The site on this putative pterin-4-alpha-carbinolamine dehydratase posed a problem of mixed chemistry. A loop containing valine, proline and glycines lay beside helices, with acidic, basic and nonpolar side chains interspersed across the surface. An antibody Fv had to cover nonpolar patches without stranding polar groups away from water or a partner. All structures and outcomes described here came from a model's predictions, and none from experiment.

Target sequence: MDFTSKHCVPCEGGIDPYKLTQAQEYLKAVEGWEILEGDTLKLQRKFEFKDFKEAMGFVNKVADLANSEDHHPNINIHSYKKVNITLYTHAIGGLSENDYIMAAKINQLV

Starting Fv: VH: QVQLKESGPGLVAPSQSLSITCTVSGFSLTSAVINWVRQPPGKGLEWLGMIYGNGVTFYNSALKSRLSISKDNSKSQVFLKMNSLHTDDTARYYCARAIKKGKAYWGQGTTLTVSS VL: DIQMTQSPASLSASVGETVTITCRASGNIFLNLAWYQQKQGKSPQLLVYYADDLADGVPSRFSGSGSGTQYSLKINSLQPEDFGSYYCQHRTLSSSTFGGGTKLEIK

Folding the sequences together gives this model.
């Protein structure tokens, strides 16, 4: 499945998040991402850049994408050149198609 | 208790418009997804569209030009409007709350007959 | 849009037999499949969701299976109350599609 041709749906709840087995099947479509297990399933990918300028450049591209899709990841910049991107759908308390759409589109930014 | 109930005109002439109301109880429309589904006599189920708690709608692409779904959260009502009716639109019309936590809730359905 | 092909369209069987109904999707649907039973003149009732999770109150003689594009509903040891119509359903955040249905009749 190619998630990059899709757009996020404004989800305000009323549906279940993916169960773990579904989330794992979808993971095959988004290279480099992993599932963080816990009370709430999340997607995370870690990135490393040459320097802080390149890391911030990537973060700003992620921000533009998130605003255009109205679906915002947690972004953590640390060690000046490392970026963690964490995705989940807050309104449902877990993972939805929106998180995989964002993960796939973020992969295109590198 | 979660309940949904459809009400509509029963009989409508071709080329006219349909309006069916789904009245819900036992939950808030602001936190639910409501689907519309129809079933022509002796035939299968056909999804018409959905409305999210925030009012965002999606439609069956084959029928999109004739359909409109809206709601009034304060009255606990969801509305299906269909324009340019044909005799092929004769069906039982259901509203249903999307599957959540292994449960699905459907109304009883209301029959629409499109006839001269 | 994903197309759902349900087979067979009709099926005759005796009480005590085991039957299988299938749905094929035109693309991978990642376990986003539900099964419904509909008795004559009644609303659909959920049997299975997430391809293989049984809904509350559904007898254990019903089971769902499948992955990718191929999904099945199996009914072991048919009972008189199991006759009726069956539908699979696939949905996404923005669309939904039912299979064409299977009418299960007593032989």

Binder residues are marked HC (heavy chain) or LC (light chain), and unmarked residues belong to the target. Numbering runs sequentially along each chain, without an antibody scheme. Each variant was made from, and compared with, the best design so far, called the incumbent.

HC N54K, in CDR-H2, was predicted to leave binding about the same. The asparagine had rested against the target's loop residue Glu12. Lysine kept that contact and added a hydrogen bond involving the backbone, but formed no salt bridge despite the opposite charges. The starting design remained the incumbent.

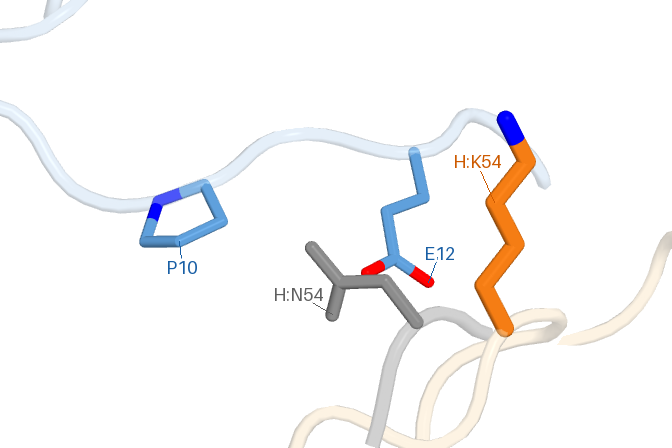
HC N54K is shown with the old side chain in gray, the new one in orange, and target Pro10 and Glu12 in blue. In every panel, a dashed line is a polar contact in that particular model; the text follows the consensus of the predictions, so the two can differ.

LC T92D, in CDR-L3, was predicted to boost binding and was carried forward. Threonine had only grazed Glu97, whereas aspartate formed a salt bridge with Lys6, which probably outweighed the cost of sitting near the negative Glu97. Elsewhere, LC Tyr50 traded its contacts with Lys19 and the Pro17 backbone for packing and a hydrogen bond with Asp16, and HC Val56 left Pro10.

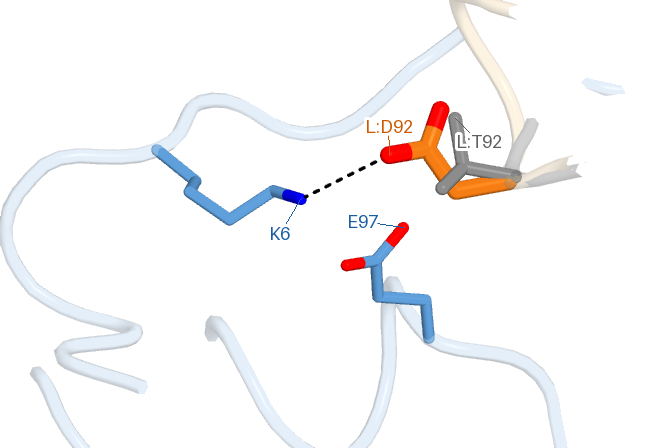
LC T92D appears with target Lys6 and Glu97.

With LC L31F, in CDR-L1, the design was predicted to bind worse, so leucine stayed. The ring met the same helical residues, Gln22 and Glu25, but neighboring LC Phe30 lost Phe3. LC Tyr50 also gave up its hydrogen bond to Asp16, although it and HC Val56 recovered their earlier contacts. The added bulk may have disturbed the fit next door without finding a new partner.

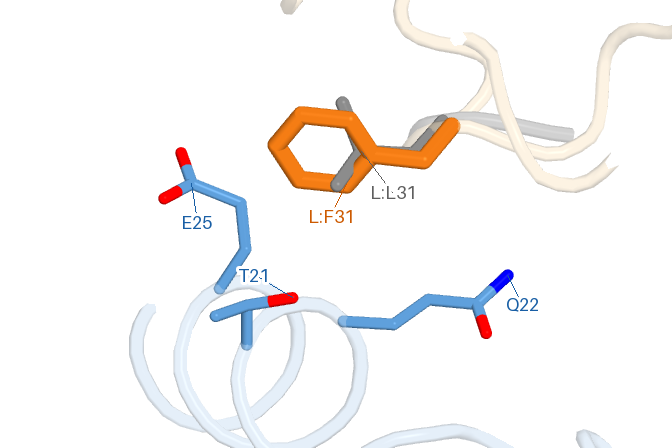
LC L31F is drawn beside target Thr21, Gln22 and Glu25.

The mutation LC N32W, also in CDR-L1, was predicted to diminish binding sharply and was discarded. Asparagine had hydrogen-bonded to Gln22 and Tyr26. The model could not place the tryptophan variant reliably, so crowding of this polar spot by the large ring was only a plausible explanation.

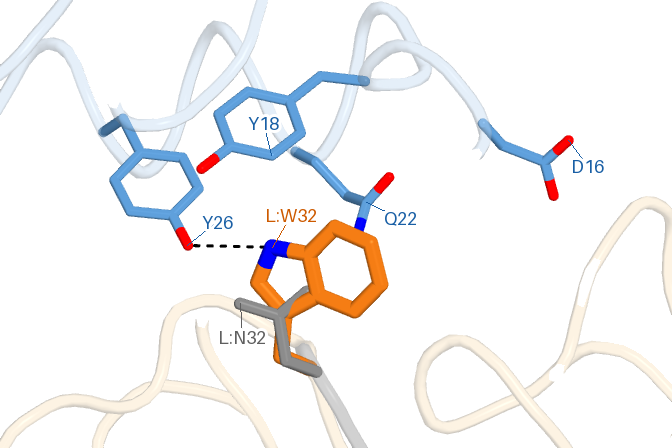
LC N32W is shown among target Asp16, Tyr18, Gln22 and Tyr26.

LC F30Y was predicted to be harmless, but brought no gain and was not kept. This CDR-L1 phenylalanine lay against Met1, Phe3, Glu25 and Tyr26, with a backbone hydrogen bond to Gln22. Tyrosine reproduced all of that, suggesting that the shared ring did the work and the hydroxyl added little.

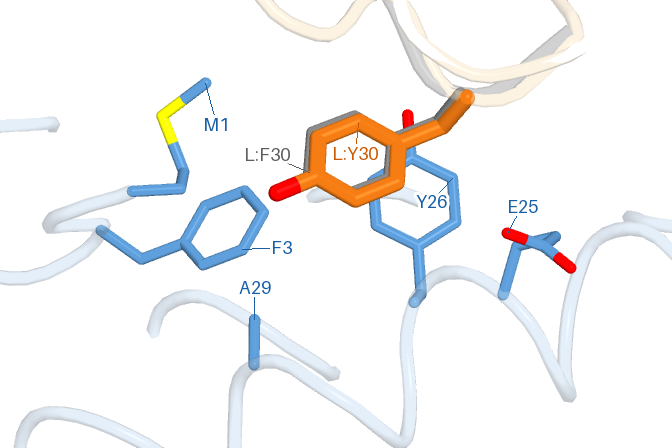
LC F30Y appears with target Met1, Phe3, Glu25, Tyr26 and Ala29.

By the model, the LC N32L variant was far less likely to bind, and the incumbent stood. No dependable structure emerged to show why. Leucine is close to asparagine in size, yet its side chain cannot hydrogen-bond to Gln22 or Tyr26, so lost polarity seemed a better common explanation than bulk for the leucine and tryptophan results.

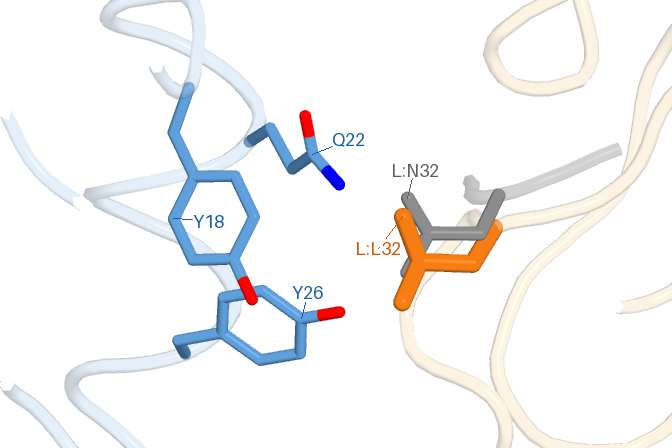
LC N32L is drawn with target Tyr18, Gln22 and Tyr26.

LC F30H was predicted to be very harmful and was dropped. Its placement on the target was too uncertain for contacts to be read. Histidine is aromatic, but smaller and more polar than phenylalanine or tyrosine, and it probably made a poor cover for Met1, Phe3 and Tyr26.

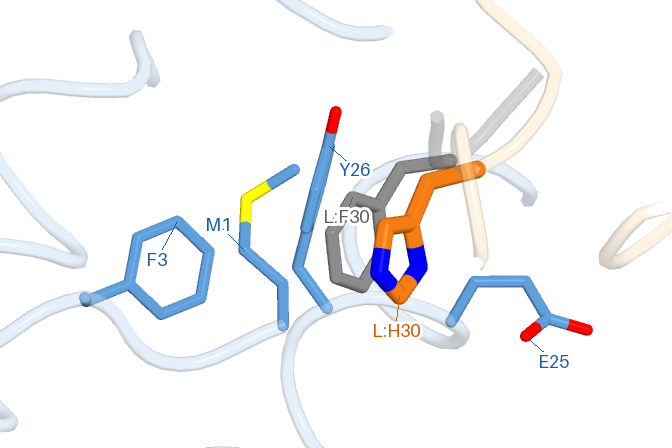
LC F30H is shown beside target Met1, Phe3, Glu25 and Tyr26.

The variant carrying LC Y50T, in CDR-L2, was predicted to bind far better and became the incumbent, with LC T92D retained. Tyrosine had touched and hydrogen-bonded to Asp16, while threonine lay against Lys19 instead. That exchange alone did not explain so large a gain. One possibility was that the bulky ring had fitted awkwardly and a short side chain let the surfaces settle together.

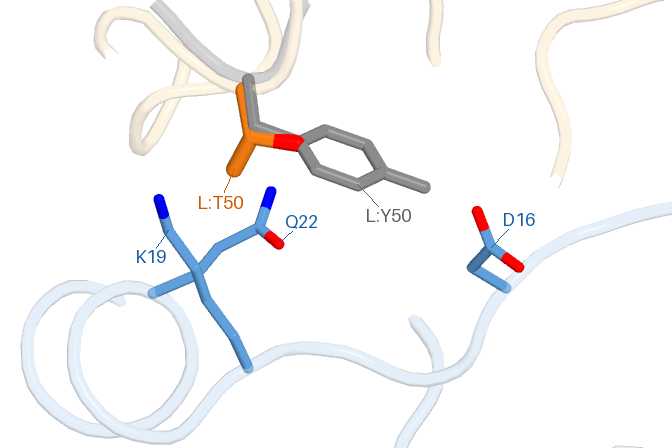
LC Y50T appears with target Asp16, Lys19 and Gln22.

HC Y52S, in CDR-H2, made little difference to predicted binding and was not adopted. Tyrosine had leaned on Val9, whereas serine only brushed Pro10, and LC Thr50 picked up a backbone hydrogen bond to Lys19. The ring may have been dispensable because HC Phe58 and LC Leu93 also covered Val9.

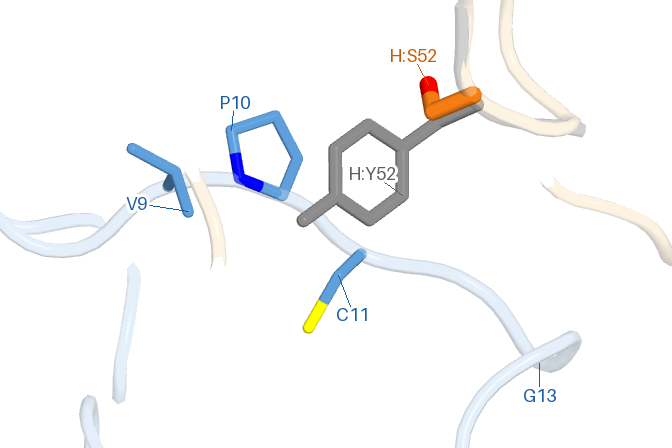
HC Y52S is drawn near target Val9, Pro10, Cys11 and Gly13.

With LC T50S, the design was about as likely to bind, by the model, and threonine stayed. Serine preserved the contact with Lys19 and added a backbone hydrogen bond to it, while LC Asp53 also came to rest against that lysine. Threonine's methyl group thus seemed unimportant, consistent with small size being what this position needed.

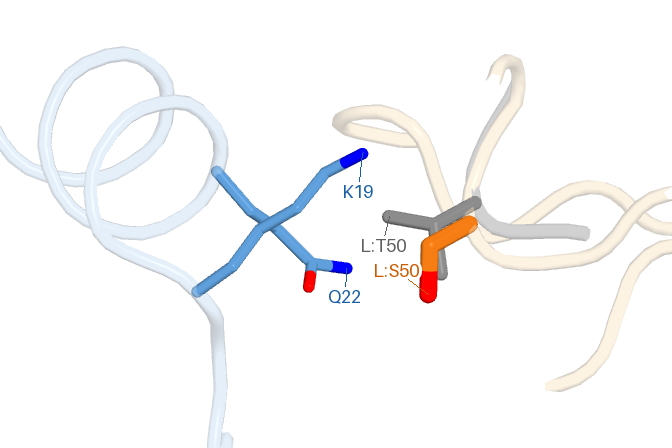
LC T50S is shown with target Lys19 and Gln22.

LC F30L was predicted to diminish binding greatly and was rejected. In this incumbent, phenylalanine reached Met1, Phe3, Glu25, Tyr26 and Ala29. Leucine held on to Glu25, Tyr26 and the backbone hydrogen bond to Gln22 but lost the rest, and LC Leu31 came away from Glu25. Hydrophobicity alone was apparently insufficient without the reach of a broad, flat ring.

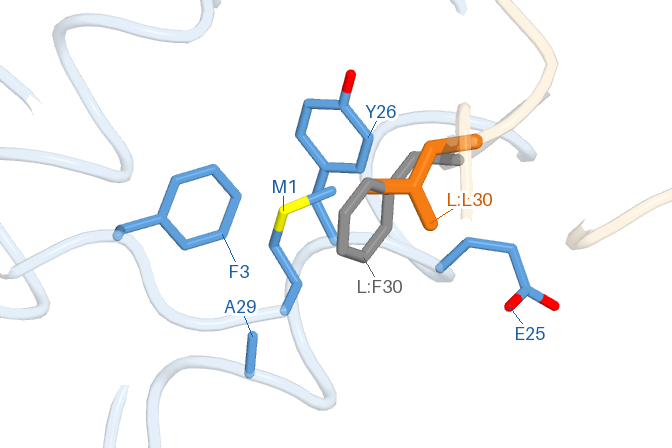
LC F30L appears among target Met1, Phe3, Glu25, Tyr26 and Ala29.

HC N54K was tried again, now alongside LC T92D and LC Y50T, and was predicted to be helpful. Asparagine had touched Glu12 and hydrogen-bonded to the Pro10 backbone. Lysine gave up that bond but formed a salt bridge with Glu12, and HC Val56 regained Pro10. The bridge, absent when the same mutation had been neutral, was the likely source of the gain, and the light-chain mutations may have shifted the pose enough to allow it. This variant became the incumbent.

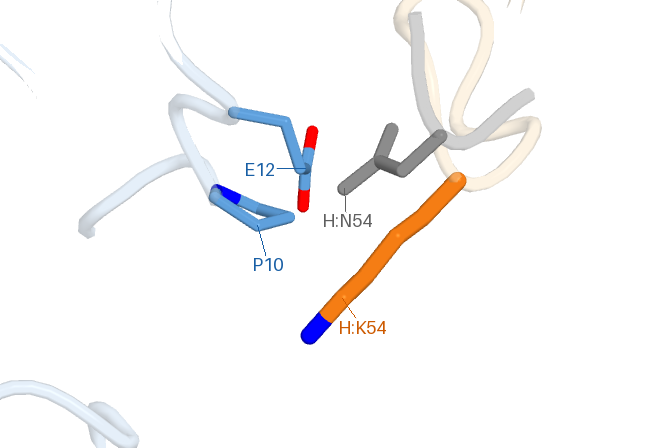
HC N54K is drawn beside target Pro10 and Glu12.

The LC F30I variant was predicted to bind worse and was set aside. Isoleucine lay against Gln22, Glu25 and Tyr26 and kept the backbone hydrogen bond, but missed Phe3 and Ala29. The salt bridge from LC Asp92 to Lys6 also disappeared, although HC Lys100 gained contact with Gly14. Like leucine, isoleucine seemed unable to span the patch.

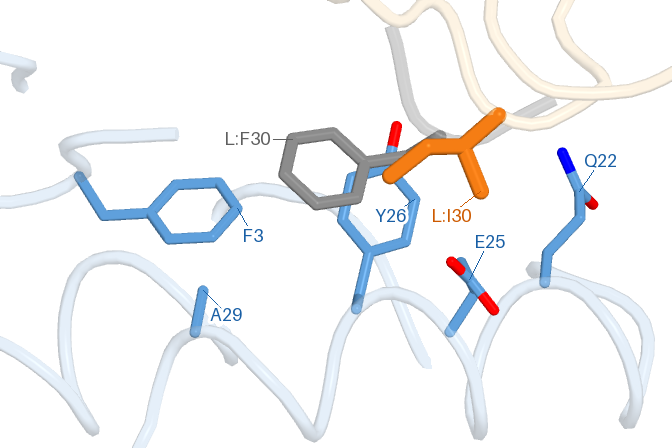
LC F30I is shown with target Phe3, Gln22, Glu25, Tyr26 and Ala29.

HC V56W, in CDR-H2, was predicted neither to boost nor to diminish binding, so valine remained. Valine had touched Pro10, while tryptophan covered both Val9 and Pro10, and HC Lys54 also met Pro10. The position evidently had room, but the wider contact brought no clear benefit.

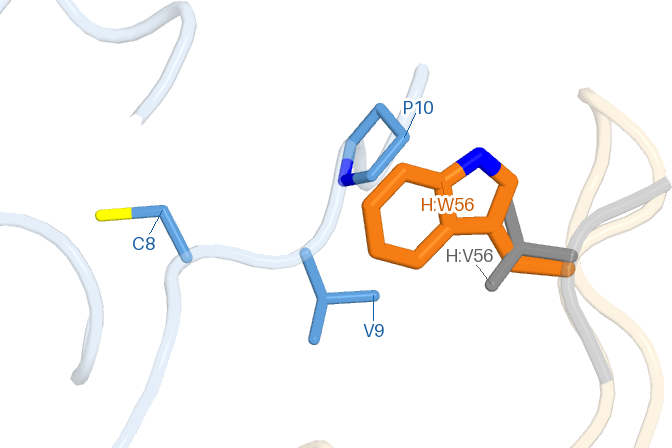
HC V56W appears near target Cys8, Val9 and Pro10.

HC Y52P made the design less likely to bind, by the model, and was not kept. Proline lost tyrosine's contact with Val9 and found no lasting partner. In addition, HC Lys54 lost its salt bridge to Glu12 and LC Leu93 left Cys11, while HC Lys100 gained Gly14. Because serine had been tolerated here, albeit in an earlier incumbent, proline's constraint on the CDR-H2 backbone was a likelier cause than the missing ring.

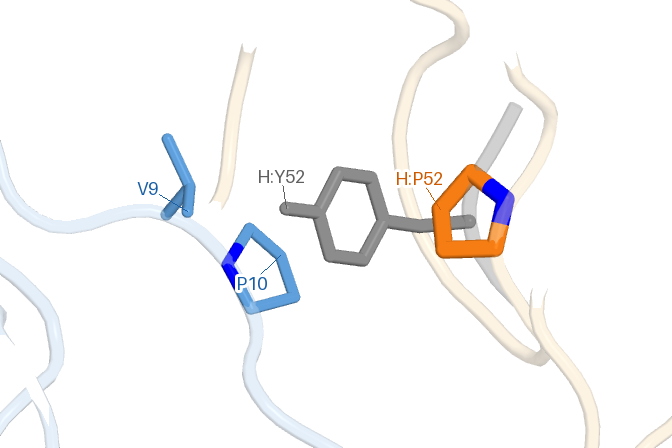
HC Y52P is drawn with target Val9 and Pro10.

LC N32E was predicted to be harmless but no improvement, leaving the incumbent unchanged. Glutamate kept asparagine's hydrogen bond to Gln22 and lost the one to Tyr26. Set against tryptophan and leucine, this suggested that a polar partner for Gln22 was the main requirement here.

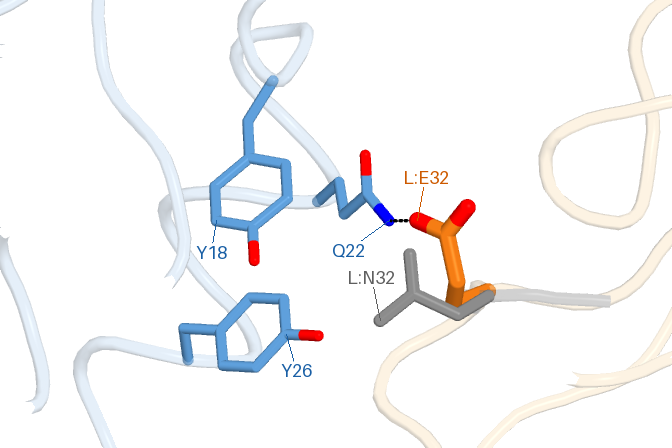
LC N32E is shown beside target Tyr18, Gln22 and Tyr26.

The best design overall combined LC T92D, LC Y50T and HC N54K. It was predicted to bind far better than the start, and its interface was modelled with confidence.

Final Fv: VH: QVQLKESGPGLVAPSQSLSITCTVSGFSLTSAVINWVRQPPGKGLEWLGMIYGKGVTFYNSALKSRLSISKDNSKSQVFLKMNSLHTDDTARYYCARAIKKGKAYWGQGTTLTVSS VL: DIQMTQSPASLSASVGETVTITCRASGNIFLNLAWYQQKQGKSPQLLVYTADDLADGVPSRFSGSGSGTQYSLKINSLQPEDFGSYYCQHRDLSSSTFGGGTKLEIK

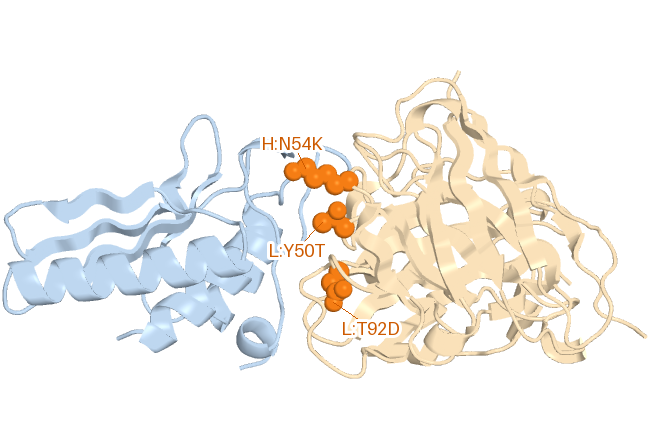
The whole final complex is shown with the target in pale blue, the binder in pale orange, and side chains that differ from the start as orange spheres.

For this target, the predictions favored a binder anchored on the helical surface by CDR-L1. LC position 30 needed phenylalanine or tyrosine to span the patch around Phe3 and Tyr26, and LC position 32 needed a polar side chain, asparagine or glutamate, able to hydrogen-bond to Gln22. A small threonine or serine suited LC position 50, where replacing tyrosine gave the largest predicted gain. Added charges helped when they actually formed salt bridges, as LC Asp92 did with Lys6 and HC Lys54 with Glu12, joining the existing pair of LC Asp53 and Lys19. HC Phe58 and LC Leu93 covered Val9, and CDR-H3 hydrogen-bonded to the target loop, though these contacts were never tested by mutation.

The predictions argued against aliphatic side chains or histidine at LC position 30, hydrophobic residues at LC position 32, phenylalanine at LC position 31 and proline at HC position 52. Extra bulk at HC position 56 earned nothing. They also favored giving a neutral mutation beside an opposite charge another try once the surrounding fit had changed.